# Designing a minibinder for a PTS sugar transporter subunit IIA

The target was the PTS sugar transporter subunit IIA from Enterococcaceae.

Target sequence: MRQPILILTHGGWGEHLLASIKMIVGAVEEVYEVPLAPEDNLNDYIERVDQRIKALTWSDQLLILTDIKGGTTSNVALRLSREYQILAISGLNTALLLEAIMKQTAPFTESTGQELLAASQANNVILEIPKIN

Starting binder sequence: MTEEEKVEKALKLLKKIYDEAKSKSTGGDPGIIDSDDYLDEINEVGEIFGLDLDKKEKFDLHFVALSAESDESLKENLVDLLKEIKEEKEAQ

Backbone model:
């Protein structure tokens, strides 16, 4: 069963990132976003994220991808990790989301976080023309 | 040091988080406030009360200050959280 991925972003740009991912890999399932809107306060956002989590079913840990460390999205994910088994990773980008989607066919376990982080970090490079022997 | 003095000392430390959250606040969102930036203050709160805080308890202290709506609620929520932490550690 394909595991859900929950995306938390300031302003809801995860929707556009997901559309870009679909151009790369085709159909994508079980990826959901709870955007933080400019009008949101912290408690209302907690409640909206909590309501989304209650509508999901997953094995082992719920994967939550957030945009930025220390932002309200990340602090809410950590707050809710008191009540749910959550694997939370900040720094949402194309590589992180793509790797998470590729792993949806199995539960997100304790080792998954480091694997996702490594895949994301490997894509953050200074582009150089390769050396030719 | 009395319990009241300990609470007031801890409040001064956590108020740094609370004040930053209030200064950055737009529409009730506290902005970017990372718990790693306040670990020294959080650890000192643990030392004041002789508590060996785990990572979740450290984040809970941070979040109490981040999410507090007033100085009065900050104090009330801090006292409640410290009581909960003490009870959990005594039950171990």
């Amino acid at each position: 069963m394909r595991q859900p991925i929950l995306i938390l972003t300031h302003g809801g740009w995860g929707e556009h990132l997901l559309a870009s991912i679909k151009m790369i890999v085709g159909a994508v399932e079980e990826v959901y976003e709870v955007p933080l809107a400019p009008e949101d306060n912290l408690n209302d956002y907690i409640e909206r994220v909590d309501q989304r989590i209650k509508a999901l079913t997953w094995s082992d840990q719920l994967l939550i991808l957030t945009d930025i460390k220390g932002g309200t999205t990340s602090n809410v994910a950590l707050r809710l990790s008191r009540e749910y088994q959550i694997l939370a990773i900040s720094g949402l980008n194309t590589a992180l989301l793509l790797e998470a989607i590729m792993k949806q066919t199995a539960p997100f376990t304790e080792s998954t976080g480091q694997e996702l982080l490594a895949a994301s970090q490997a894509n953050n490079v200074i582009l150089e023309i390769p050396k030719i022997n | 040091m009395t319990e009241e003095e300990k609470v007031e000392k801890a409040l001064k430390l956590l108020k740094k988080i609370y004040d930053e959250a209030k200064s950055k606040s737009t529409g009730g969102d506290p902005g970017i406030i990372d718990s790693d930036d306040y670990l020294d203050e959080i650890n000192e709160v643990g030392e004041i009360f002789g508590l060996d805080l785990d990572k979740k308890e450290k984040f809970d202290l941070h979040f109490v200050a981040l999410s507090a709506e007033s100085d009065e609620s900050l104090k009330e929520n801090l006292v409640d959280l410290l009581k909960e932490i003490k009870e959990e550690k005594e039950a171990q």

Every structure and outcome described here was predicted by computer, and none was measured in a laboratory.

## The binder loop and the contacts with target R82

The starting binder served as the first template, the best design so far. The first candidate carried D34A, changing a loop aspartate that lay against the target's K69 and G70 and formed a salt bridge with K69. Predicted binding was weaker. Alanine only grazed G70, so it was probably too short to cover this stretch of the target.

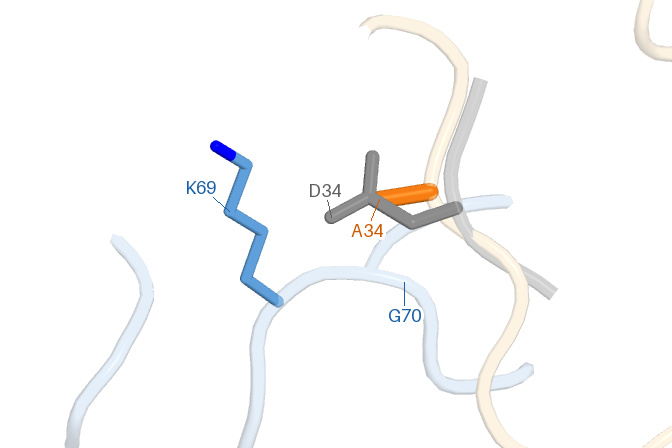
D34A is shown beside target K69 and G70, with the old side chain in gray, the new one in orange and target residues in blue. Each close-up shows one of several predicted models, with close polar atoms joined by dashes; the description keeps to bonds found in a majority of the models.

The next candidate combined I33L in the loop with K56S and D60F in helix 3. The backbone of I33 had hydrogen-bonded to target G70 and N75, K56 had brushed target R82, and D60 had formed a salt bridge with that arginine. The candidate ranked far lower, and no reliable bound arrangement emerged. A lost charge pair or a disturbed loop could have been responsible, but the changes could not be separated.

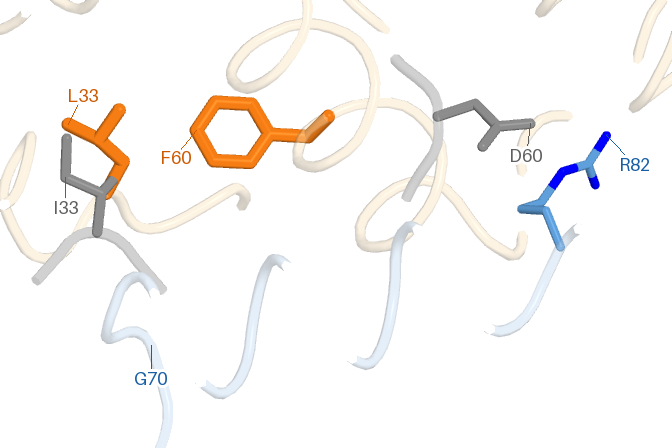
I33L and D60F are shown with target G70 and R82.

K56Q and E57D were then made together in helix 3, where the lysine lay at the edge of target R82 and the glutamate had no consistent partner. The modelled interface improved, and this candidate became the template. Q56 rested against R82 and hydrogen-bonded to the backbone of target L78, while binder E84 gained a salt bridge to R82. Removing a positive charge near the arginine plausibly helped, although D57, still without steady contact, may also have contributed.

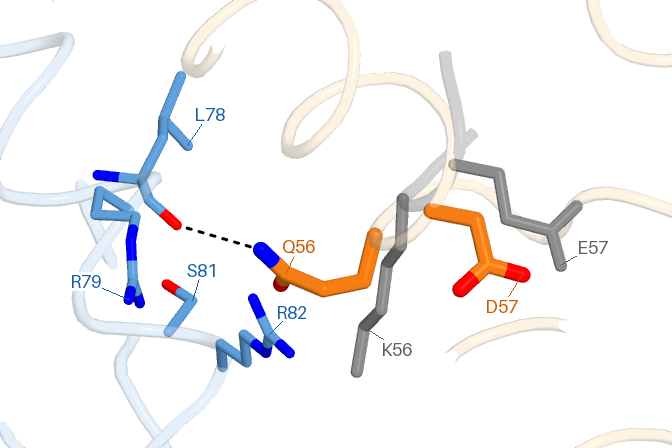
K56Q and E57D are shown near target L78, R79, S81 and R82.

## Helices 2 and 3 and their neighbors

Another candidate paired D36Q with F63Q. In helix 2, D36 had formed a salt bridge with target K69; in helix 3, F63 had nestled among target L42, I46, N75 and R79. The pair was expected to reduce affinity sharply, and the binder could not be placed with confidence. Neutral, polar glutamine supplies neither a negative charge nor an aromatic surface, so either loss may have mattered.

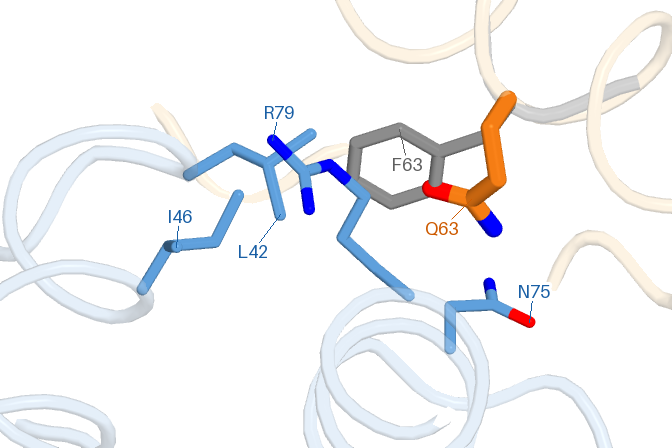
F63Q is shown among target L42, I46, N75 and R79.

K16P, D34Y and Q56K were introduced together. K16, in helix 1, had no regular target contact, D34 adjoined target K69 and G70, and Q56 engaged target L78 and R82. Predicted binding was much weaker. Y34 still lay against K69 and G70, but K56 put a positive charge beside R82, and binder I33 lost its hydrogen bond to target N75. Charge repulsion and a helix distorted by proline were both plausible causes.

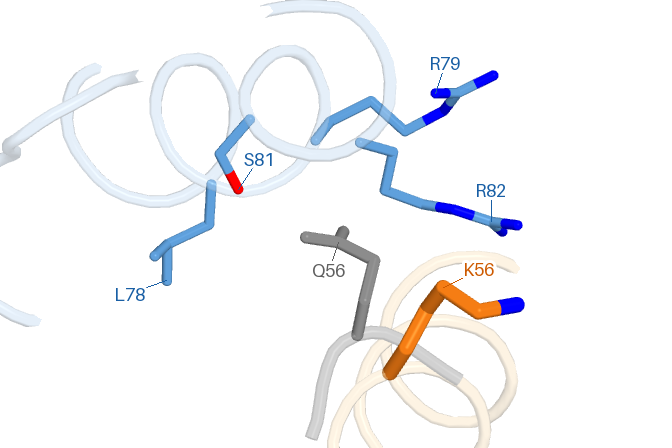
Q56K is shown near target L78, R79, S81 and R82.

Q56D placed an acid where glutamine had touched target R82 and the L78 backbone. The ranking was essentially unchanged, and the template kept Q56. The aspartate formed a salt bridge with R82, but the hydrogen bond to L78 and binder E84's bridge to R82 disappeared. One interaction had apparently been traded for others.

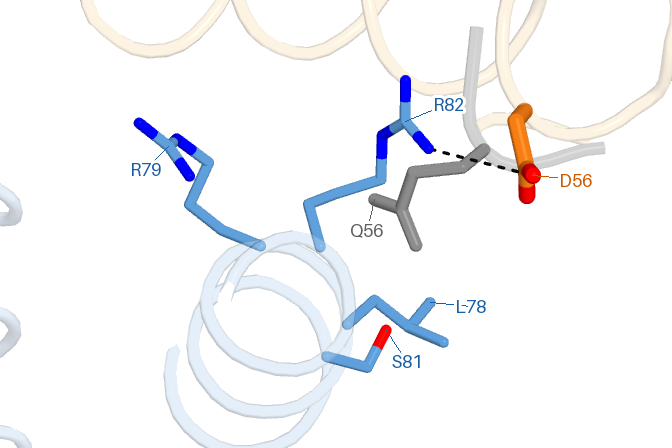
Q56D is shown with target L78, R79, S81 and R82.

## Helix 3 against target L42, N75 and R79

F63M exchanged the ring lying among target L42, I46, N75 and R79 for a flexible hydrophobic chain. The modelled interface deteriorated. Methionine reached L42 and R79 but missed I46 and N75, and binder Q56 and E84 each lost a polar interaction. Hydrophobicity alone seemed insufficient without the ring's breadth.

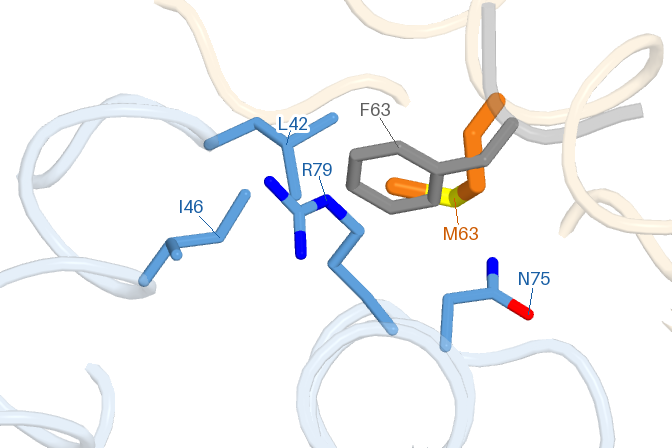
F63M is shown among target L42, I46, N75 and R79.

One helical turn away, F59W enlarged a ring that sat against target N75, L78 and R79. This change was expected to hurt greatly. No dependable complex was predicted, perhaps because the larger indole could not fit the space phenylalanine had occupied.

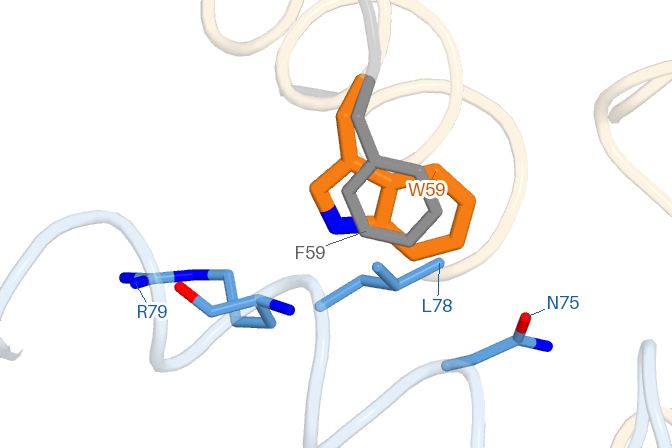
F59W is shown beside target N75, L78 and R79.

F63L put a branched aliphatic side chain in place of the ring spanning target L42, I46, N75 and R79. The candidate ranked far below the template. Leucine retained only R79, and binder I33, D34 and Q56 lost contacts too. Underfilling this site probably unsettled the binder's position more widely.

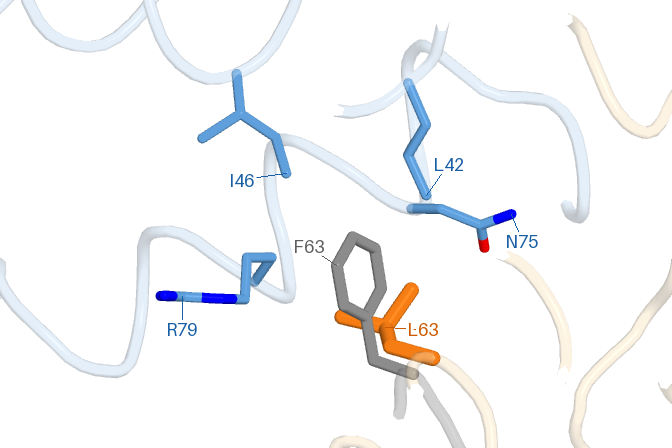
F63L is shown among target L42, I46, N75 and R79.

H62F replaced a helix 3 histidine that had no persistent contact with the target. Predicted binding was stronger, and the change entered the template. F62 made only glancing contact with target N75; binder D60 gained packing against target R82, while Q56 lost its hydrogen bond to L78. These shifts did not clearly explain the gain.

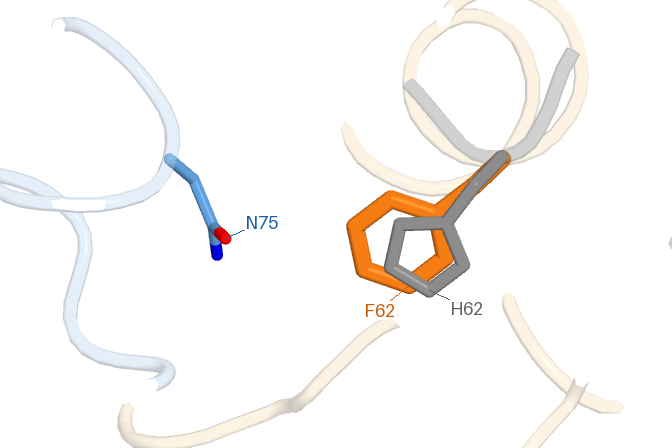
H62F is shown near target N75.

Further along helix 3, L66Q made a polar residue of a leucine resting on target N75. It was expected to reduce affinity, and the template kept L66. Glutamine hydrogen-bonded to N75 and touched target L42, and binder Q56 regained its bond to L78, but binder D34 lost contact with target G70. The new hydrogen bonds may not have repaid the cost of taking a polar group out of water.

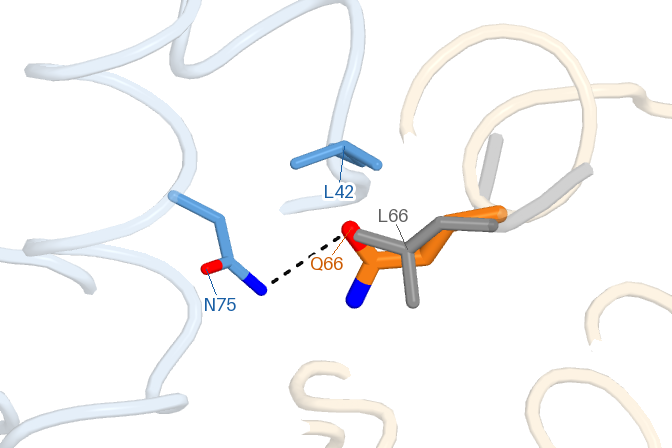
L66Q is shown with target L42 and N75.

## Around target K69, G70 and R82

The next candidate combined D34Y, D36E and D40E. D34 and D36 had both formed salt bridges with target K69, whereas D40, in helix 2, had no stable partner. The set was expected to enhance affinity, and all its changes joined the template. Y34 lay against target K69 and G70, E36 maintained a bridge to K69, and E40 still lacked steady contact. Binder P30 now met target L42, and Q56 engaged target L78 and S81. Tyrosine may have provided the coverage that alanine could not while glutamate supplied the charge, but no change could be credited alone.

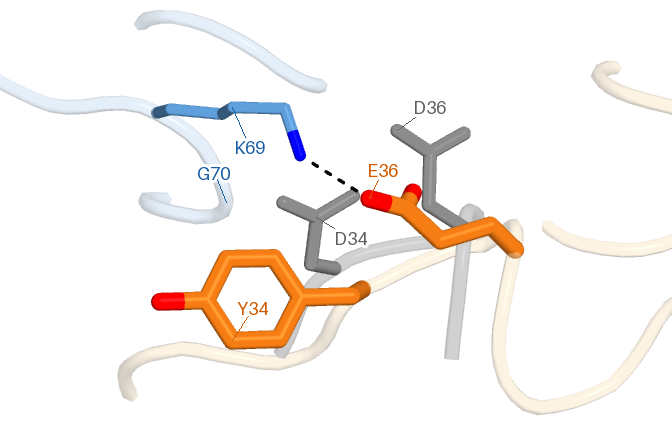
D34Y and D36E are shown beside target K69 and G70.

In helix 4, E88Y replaced a glutamate that formed a salt bridge with target R82. Predicted binding stayed about level, so the template was retained. Tyrosine found no lasting contact, and binder E84's bridge to R82 also vanished. These bridges appeared dispensable, possibly because binder D60 was also available to pair with the arginine.

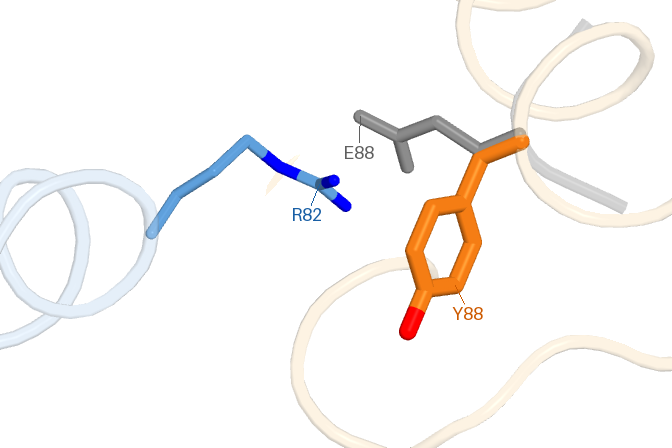
E88Y is shown near target R82.

I33V shortened the loop residue whose backbone hydrogen-bonded to target G70 and N75. The candidate ranked about the same and was not carried forward. Both bonds survived, probably because they used main-chain atoms and valine preserved isoleucine's β-branched shape.

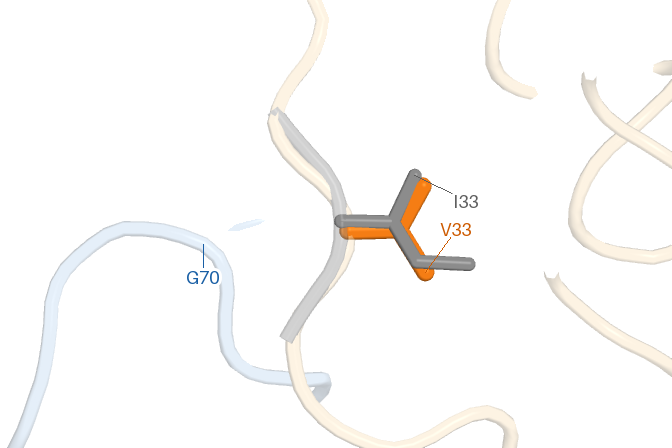
I33V is shown beside target G70.

## The target-facing side of helix 3

D60N and F63V were made together. D60 had lain against target R79 and R82, with a salt bridge to the latter, and F63 had contacted target L42, I46, N75, V76 and R79. The modelled interface deteriorated severely. Asparagine scarcely reached the arginines, and valine kept only R79. The earlier substitutions at position 63 made valine a likely contributor, though the lost charge could have added to the damage.

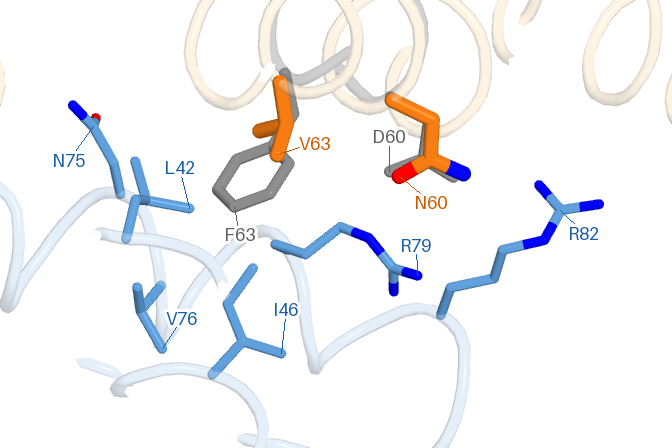
F63V and D60N are shown with target L42, I46, N75, V76, R79 and R82.

S67F enlarged a serine whose backbone hydrogen-bonded to target N43. Predicted binding was far weaker. The ring met target L42 and T72, but the N43 bond was gone, binder L66 lost contact with L42, and binder I33 lost its bond to target N75. The added bulk probably pushed neighboring residues out of place.

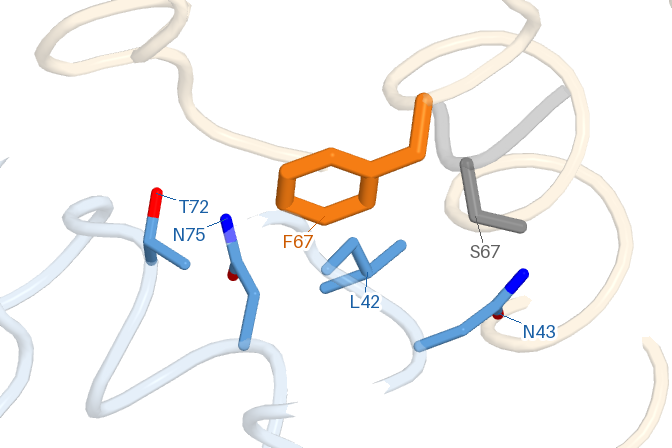
S67F is shown among target L42, N43, T72 and N75.

## What the target wants from a binder

The best design carried D34Y, D36E, D40E, K56Q, E57D and H62F. It ranked far above the starting binder, with a confidently predicted interface.

Final binder sequence: MTEEEKVEKALKLLKKIYDEAKSKSTGGDPGIIYSEDYLEEINEVGEIFGLDLDKQDKFDLFFVALSAESDESLKENLVDLLKEIKEEKEAQ

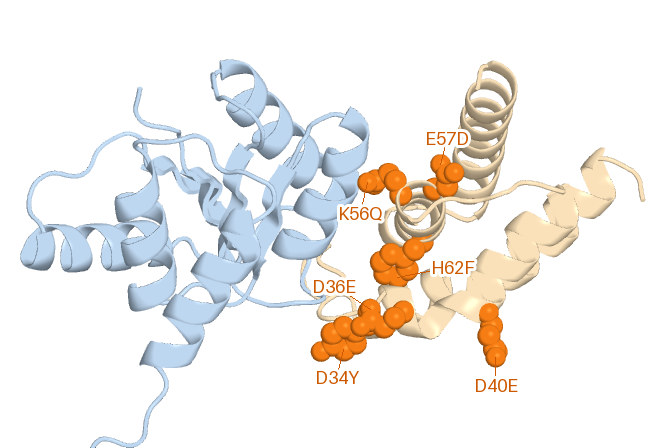
The final complex is shown with the target in pale blue, the binder in pale orange and side chains that differ from the start as orange spheres.

The predictions favored a closely fitted hydrophobic face on helix 3: F63 against target L42, I46, N75, V76 and R79, F59 against N75, L78 and R79, and L66 against L42 and N75. Phenylalanine was also preferred to histidine at binder position 62, for unclear reasons.

In the binder loop, they favored backbone hydrogen bonds from isoleucine or valine at position 33, and a side chain at 34 large enough to cover target K69 and G70. The best design offered E36 to target K69 and D57 and D60 to target R82, although none was tested alone. Glutamine or aspartate suited position 56, while the helix 4 salt bridges seemed optional.

The predictions argued against smaller, nonaromatic residues at binder position 63, tryptophan at 59, glutamine at 66, bulk at 67 and, less certainly, a positive charge beside target R82. Keeping the existing fit generally counted for more than adding a new contact.